The target is a DUF1801 domain-containing protein from Maritimibacter, possibly a single domain of it: MAGKAETDDMKALAQRLVAIIHAALPDATLGQKWNAPSFAVAGRDLITLNLPPKGGQVRVIFHRGAKAKDTDTGARLIDEPEGRLTWPSDQRAIACFKLGEDIDGDWLSRVCQNWVRAAALG

The starting design is a 67-residue helical minibinder: PEFSPNMSVDELISYLQSKYPDFEFFLESQAEEIAESEGKTEQQIEDMLKNDLEAFQEIVRRFLRRQ

The predicted pose of the binder on its target:
């Protein structure tokens, strides 16, 4: 369903999100894992982008990597009072950004910073 | 239940991550286990699997059996 123009738009959206995240986390290292951009802080990958081939959206996935013990008890790693994150588990959260939608950069920056701080404490 | 036999590794990653958000974390776990067993880095294992469709498909089958 995606044409070349929509694919270019998806890449542009991902690039804008990458720029916002990197500005929020200047000490992070941007790399790739399994074809996806991934931000590492202190050698731990904590934030990755997921670009589905359809649906016109980019997911920003907050996590603590495969080695960190995760739970699903409702004790979520950070408080996010606007309810904009989806939580598959206590230590995995997803923010969805759609084509044509304005990006709330201040919100994203705060979530990134809170996530990194919380991940460093546990 | 079965993925298309014509999909490349890159296409499988995109497809499965779209359908199963936890697929990437499963890949990380598999790569970590293999890296430890073979005395290699996780990046070396990722590179190896991305260049070996049959091996990658077996990883995918393991994931799908757990679903």
């Amino acid at each position: 369903m995606a044409g070349k123009a929509e694919t270019d738009d998806m890449k542009a959206l991902a690039q804008r999100l990458v720029a916002i995240i990197h500005a929020a986390l200047p000490d992070a290292t941007l790399g790739q894992k399994w074809n996806a951009p991934s931000f590492a802080v202190a050698g731990r990958d904590l934030i990755t982008l997921n670009l589905p081939p359809k649906g016109g959206q980019v997911r920003v996935i907050f996590h603590r990597g495969a080695k960190a013990k995760d739970t699903d008890t409702g004790a979520r790693l950070i408080d996010e009072p606007e309810g904009r994150l989806t939580w598959p588990s206590d230590q995995r959260a997803i923010a969805c950004f759609k084509l044509g939608e304005d990006i709330d950069g201040d919100w994203l920056s705060r979530v990134c910073q809170n996530w990194v701080r919380a991940a460093a404490l546990g | 239940p079965e993925f298309s036999p014509n999909m490349s590794v890159d296409e499988l990653i995109s497809y499965l991550q779209s359908k199963y958000p936890d697929f990437e974390f499963f890949l990380e776990s598999q790569a970590e286990e293999i890296a430890e067993s073979e005395g290699k880095t996780e990046q070396q294992i990722e590179d190896m699997l991305k260049n070996d469709l049959e091996a990658f498909q077996e990883i995918v089958r393991r994931f799908l059996r757990r679903q």

The target's site spans strands, which carry Lys33, Asp45, Thr48, Asn50, Arg59, Ile61 and Ile94, and loops, which carry Trp34, Asn35, Pro52, Pro53, His63, Ala66, Lys67, Pro88 and Arg92. All structures and changes in binding described here are computed, not measured. Each mutant is made from the running best, initially the starting design, and its substitutions are kept only if it ranks better.

## Mutant 1: p.Ile13Thr

Binder Ile13, in helix 1, only grazes target Trp34 and Asn35. With threonine the design ranks far worse, and no reliable complex emerges. Such slight contacts hardly explain this; a smaller, polar residue may disturb the binder's own packing.

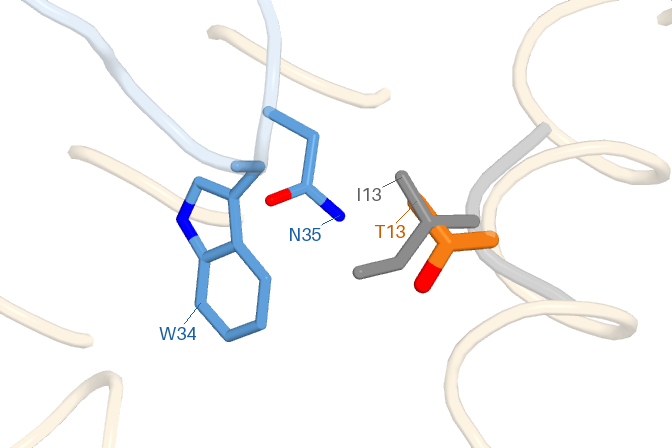
p.Ile13Thr near target Trp34 and Asn35, with the old side chain gray, the new one orange and target residues blue. The close-ups each come from a single predicted structure, whose polar contacts are dashed; the text counts only contacts that most of the models share.

## Mutant 2: p.Asp22Leu/p.Ala31Thr

In binder helix 2, Asp22 brushes target Arg92, and Ala31 just reaches target Trp34. The pair is predicted to be beneficial and is kept. Leu22 lies against target Pro88 and Arg92, while Thr31 hydrogen-bonds to target Trp34. Leucine plausibly suits the proline ring and arginine's aliphatic stem, and threonine supplies a hydroxyl, but this mutant cannot separate their effects.

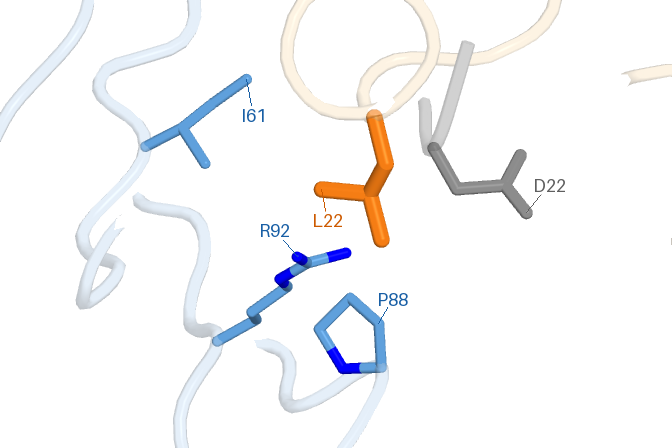
p.Asp22Leu with target Ile61, Pro88 and Arg92.

## Mutant 3: p.Ser14Met/p.Phe56Leu

Binder Ser14 (helix 1) skims target Pro53, and Phe56 (helix 4) rests on target Trp34. The mutant ranks worse. Met14 engages the proline, but Leu56 makes no lasting target contact, so the lost aromatic packing may outweigh the gain.

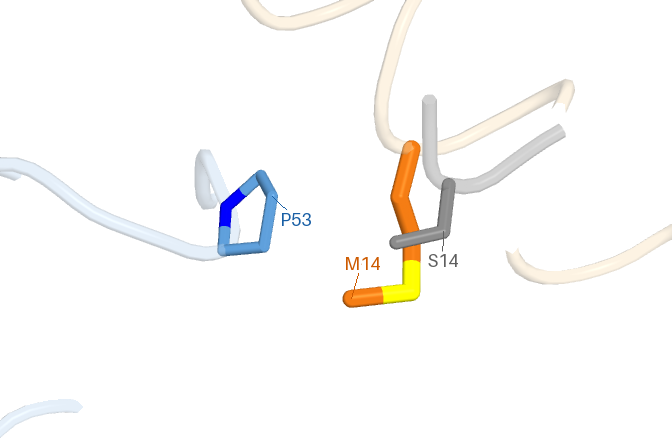
p.Ser14Met beside target Pro53.

## Mutant 4: p.Phe25Leu

Binder Phe25, in helix 2, covers target Thr48, Ile61, His63 and Arg92. Leucine is predicted to be helpful and joins the running best. It retains only the histidine and arginine, and helix 1 loses some contacts, but binder Ser29 reaches target Ala66 and binder Glu32 pairs with target Lys33. The smaller side chain may let helix 2 settle better.

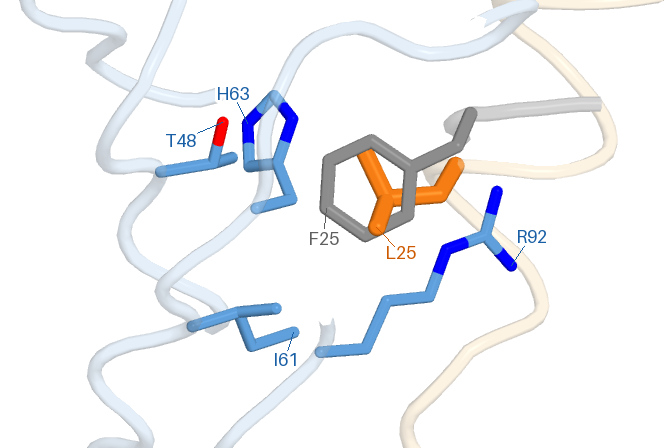
p.Phe25Leu among target Thr48, Ile61, His63 and Arg92.

## Mutant 5: p.Glu36Val

Binder Glu36, in helix 2, forms a salt bridge with target Lys67. The substitution is predicted to be deleterious. Valine finds no steady partner on the target, and the missing charge pair is the likely cost.

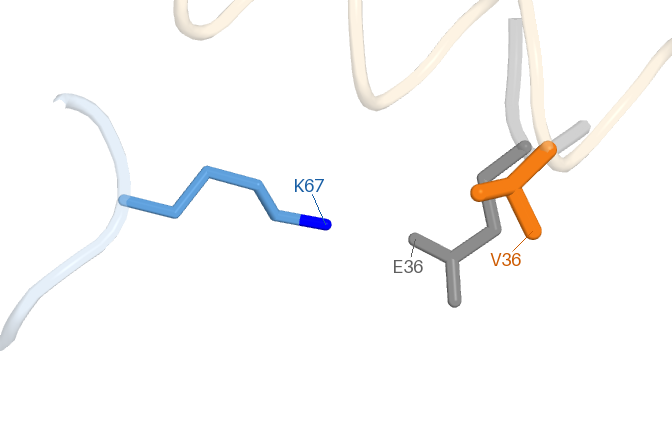
p.Glu36Val beside target Lys67.

## Mutant 6: p.Ser14Glu/p.Leu25Phe/p.Glu46Gln

Binder Ser14 now contacts target Pro53, and Leu25 meets target His63 and Arg92. Glu46, in binder helix 3, leans on target Trp34 and hydrogen-bonds to its backbone. This combination ranks far worse and cannot be placed reliably on the target. Restoring Phe25 undoes an earlier gain, but previous designs docked with it, so the charge changes probably contribute.

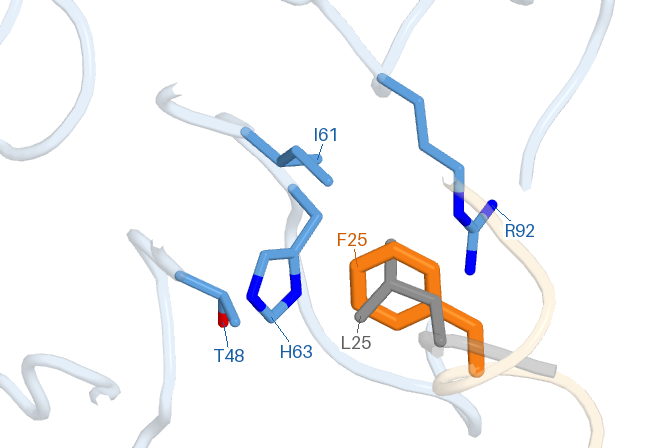
p.Leu25Phe among target Thr48, Ile61, His63 and Arg92.

## Mutant 7: p.Pro21Tyr

Binder Pro21, in helix 2, sits against target Arg59 and Ile94. Tyrosine is predicted to be very harmful, leaving no credible binding geometry. Its large ring may not fit, or the helix may need proline's backbone constraint.

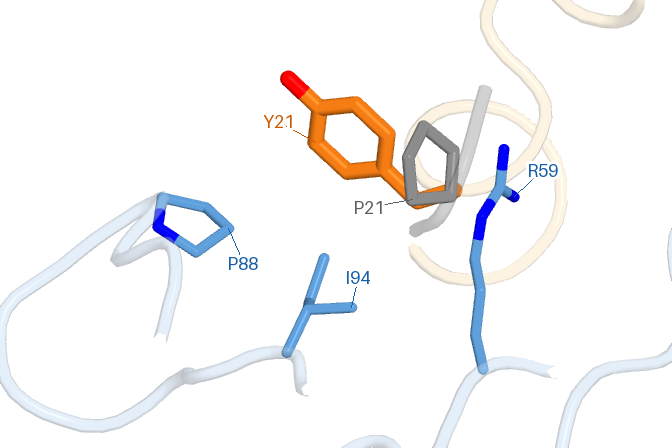
p.Pro21Tyr with target Arg59, Pro88 and Ile94.

## Mutant 8: p.Leu27Arg/p.Glu46Trp/p.Lys50Ser

Binder Leu27 (helix 2), Glu46 and Lys50 (helix 3) all press against target Trp34. Replacing them together is predicted to be strongly deleterious. None of the new residues holds a target contact, and binder Glu24 and Leu25 meet the tryptophan instead. The binder appears to shift once this pocket is dismantled.

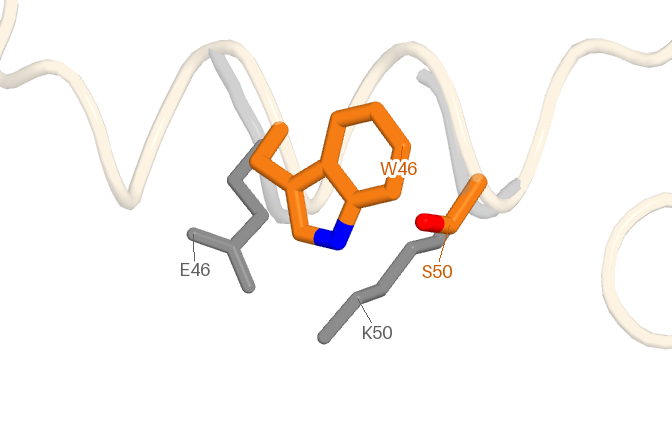
p.Glu46Trp/p.Lys50Ser, with the old binder superposed on the new pose.

## Mutant 9: p.Leu27Phe

Here binder Leu27, against target Trp34, changes alone. The result ranks far worse. Phe27 still touches the tryptophan, as binder Phe23 and Glu24 now do, but the hydrogen bonds to it from binder Thr31 and Glu46 disappear. Extra bulk probably pushes the tryptophan away from these polar partners.

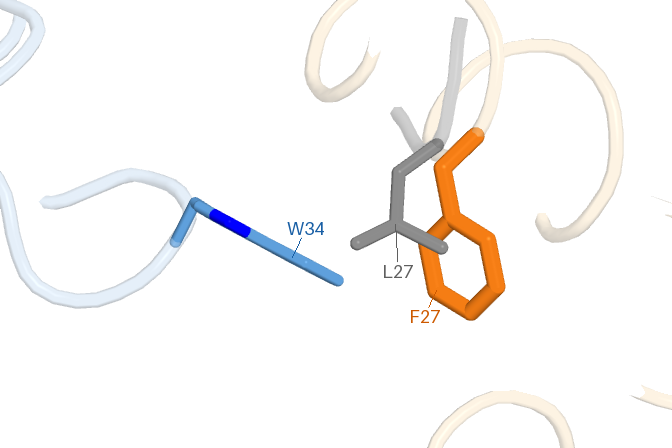
p.Leu27Phe beside target Trp34.

## Mutant 10: p.Gln17Leu

Binder Gln17, in helix 1, hydrogen-bonds through its backbone to target Arg59. Leucine is predicted to be highly deleterious, and no dependable pose remains. The contacts do not explain this, since leucine offers the same backbone.

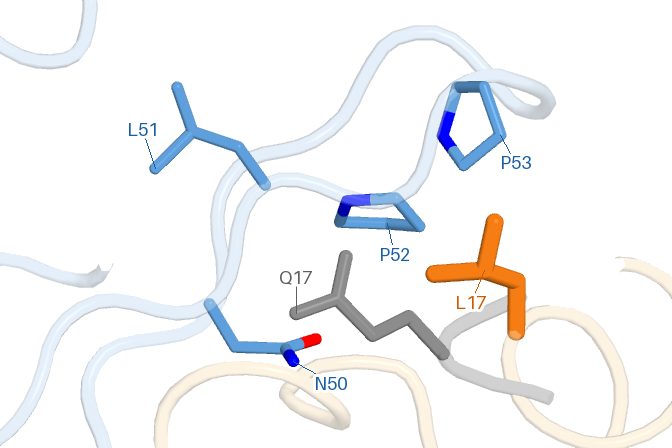
p.Gln17Leu superposed on the earlier pose, near target Asn50, Leu51, Pro52 and Pro53.

## Mutant 11: p.Glu28Met

Binder Glu28, in helix 2, lies along target Lys33. Methionine ranks better and is carried forward. It keeps that contact and adds target Asp45, while binder Leu25 gains target Thr48 and Ile61, although binder Glu32 loses its salt bridge. A flexible, neutral chain probably packs here without the repulsion glutamate would meet near an aspartate.

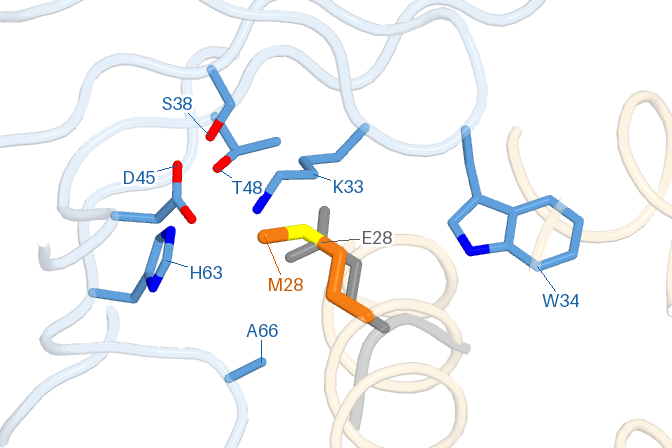
p.Glu28Met amid target residues including Lys33, Asp45 and Ala66.

## Mutant 12: p.Gln17Phe/p.Ser18Ala/p.Glu33Asp

The backbones of binder Gln17 and Ser18 hydrogen-bond to target Arg59, the former now also to target Asn50. Binder Glu33 (helix 2) scarcely reaches target Lys67. Together the substitutions are predicted to be beneficial, giving a new running best. The backbone bonds persist, and Asp33 forms a salt bridge with target Lys67. That bridge may help, though no substitution is tested alone.

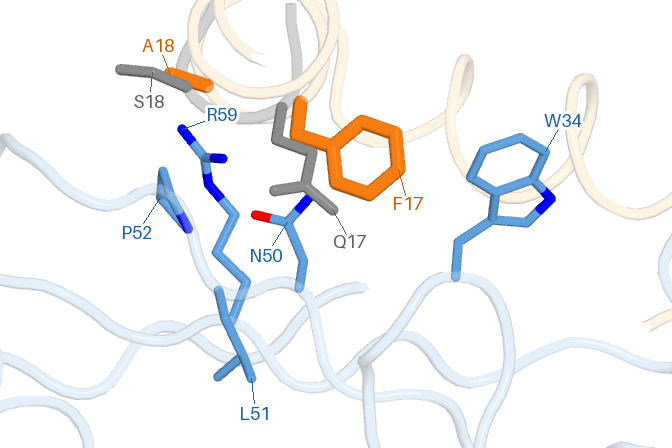
p.Gln17Phe/p.Ser18Ala with target Trp34, Asn50, Leu51, Pro52 and Arg59.

## Mutant 13: p.Pro21Phe/p.Met28Leu

Binder Pro21 touches target Arg59 and Ile94, while Met28 spans target Lys33, Asp45 and Ala66. This mutant ranks far worse. Phe21 adds target Pro88, but Leu28 keeps only the lysine, and binder Phe17 and Ala18 lose their backbone bonds to the target. As tyrosine also fares badly at 21, an aromatic ring there may pry helix 1 away; leucine's shorter reach could add to the cost.

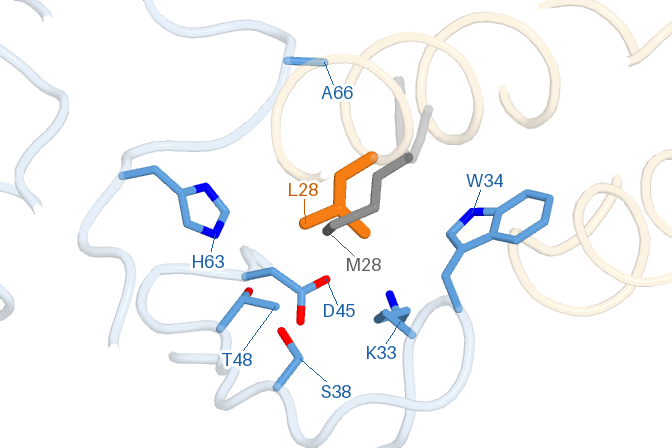
p.Met28Leu amid target residues including Lys33, Asp45 and Ala66.

## Mutant 14: p.Ala18Lys/p.Asp33Pro/p.Glu46Ala

Binder Ala18, Asp33 and Glu46 make polar contacts with target Arg59, Lys67 and Trp34, respectively. The set is predicted to be severely harmful, and the complex becomes uncertain. Each substitution is suspect: lysine brings positive charge near an arginine, proline can break a helix, and alanine has no hydrogen-bonding side chain.

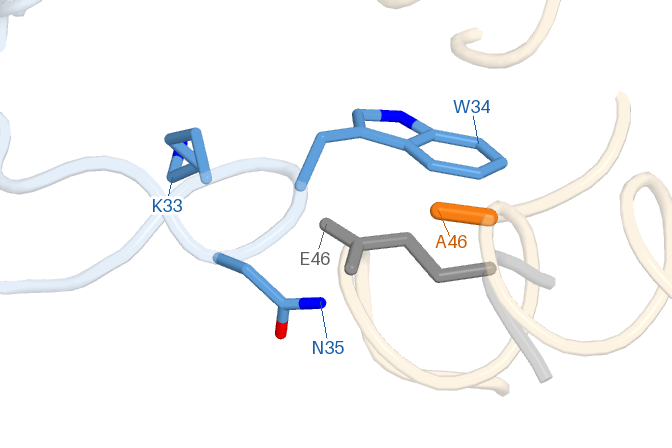
p.Glu46Ala superposed on the earlier pose, near target Lys33, Trp34 and Asn35.

## Mutant 15: p.Glu46Asp

Binder Glu46, hydrogen-bonded to the backbone of target Trp34, is shortened by one methylene. The design ranks worse. Asp46 still touches the tryptophan but bonds to its side chain instead. Since the charge is unchanged, reach seems to matter.

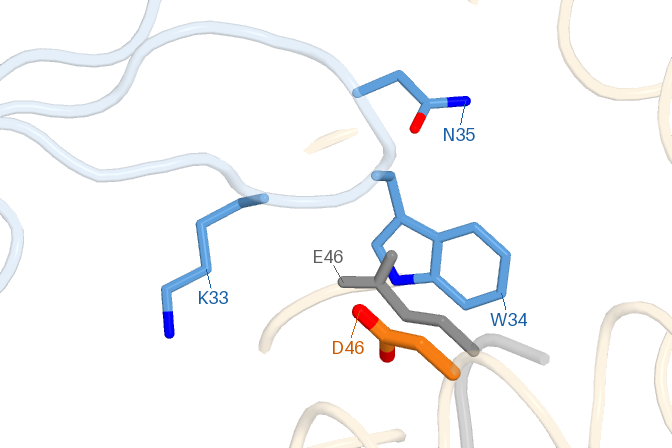
p.Glu46Asp with target Lys33, Trp34 and Asn35.

## Mutant 16: p.Phe17Gln/p.Glu24Gln/p.Leu25Phe

The backbone of binder Phe17 bonds to target Asn50 and Arg59. In helix 2, Glu24 hydrogen-bonds to that asparagine, and Leu25 contacts target Ile61, His63 and Arg92. The predicted effect is strongly deleterious. Phe25 keeps leucine's partners, but Gln17 loses the asparagine and Gln24 switches to the backbone of target Lys33. Binder Glu36 also loses its salt bridge. The binder may have slipped, with no single substitution clearly responsible.

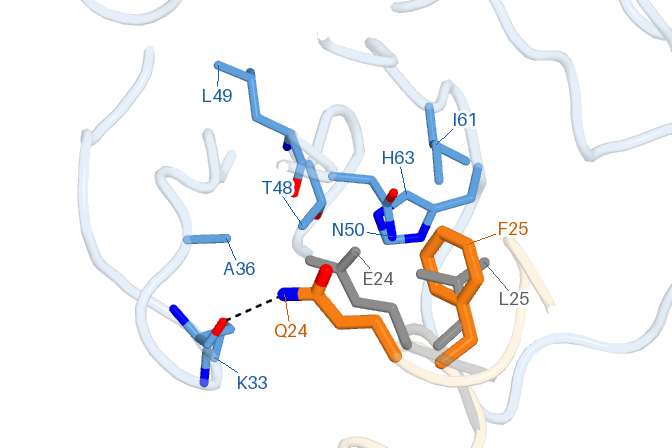
p.Glu24Gln/p.Leu25Phe amid target residues including Lys33, Asn50, Ile61 and His63.

## Mutant 17: p.Leu22Asp

Binder Leu22 rests on target Pro88. Restoring aspartate is predicted to be harmful. Asp22 forms a salt bridge with target Arg92, but the proline contact goes, and binder Pro21 leaves target Ile94. Nonpolar packing seems worth more here than a charge pair, which supports a role for leucine in mutant 2.

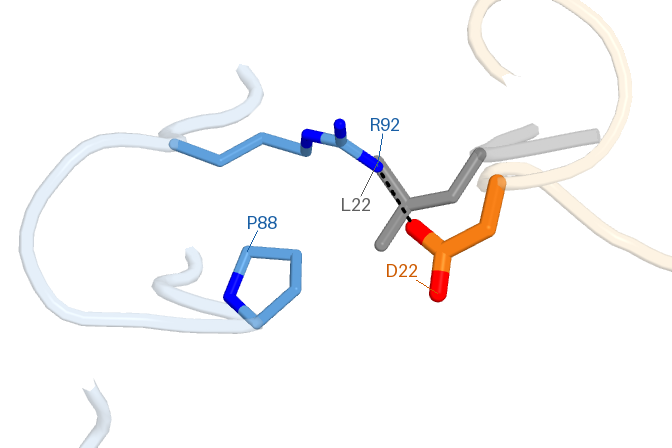
p.Leu22Asp with target Pro88 and Arg92.

## The resulting design

Mutant 12 is the overall best and ranks far better than the start. It carries p.Gln17Phe/p.Ser18Ala/p.Asp22Leu/p.Phe25Leu/p.Glu28Met/p.Ala31Thr/p.Glu33Asp, and its interface is predicted with confidence.

Its sequence is: PEFSPNMSVDELISYLFAKYPLFELFLMSQTEDIAESEGKTEQQIEDMLKNDLEAFQEIVRRFLRRQ

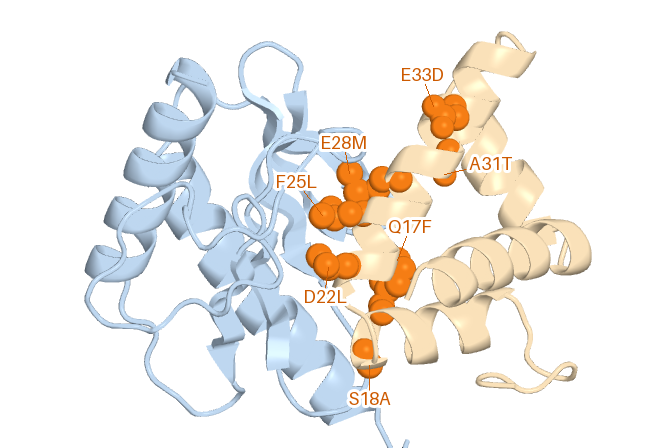
The final complex, with the target pale blue, the binder pale orange and side chains that differ from the start as orange spheres.

The predictions favor a close-fitting pocket around target Trp34, lined by binder Ile13, Leu27, Leu49, Lys50 and Phe56, with hydrogen bonds from Thr31 and the long side chain of Glu46. Along binder helix 2 they favor compact Pro21, leucines at 22 and 25, and flexible, neutral Met28. Acidic residues fit at binder 24, facing target Asn50, and at 33 and 36, facing target Lys67. Binder positions 17 and 18 engage target Asn50 and Arg59 through the backbone, yet the side chain matters: glutamine and phenylalanine are accommodated at 17, whereas leucine is not.

The predictions argue against aromatic rings at binder positions 21, 25 and 27, threonine at 13, aspartate at 22 or 46, and removing the charge at 36. They do not reliably reward an added contact, especially when the existing hydrogen bonds and packing give way to it.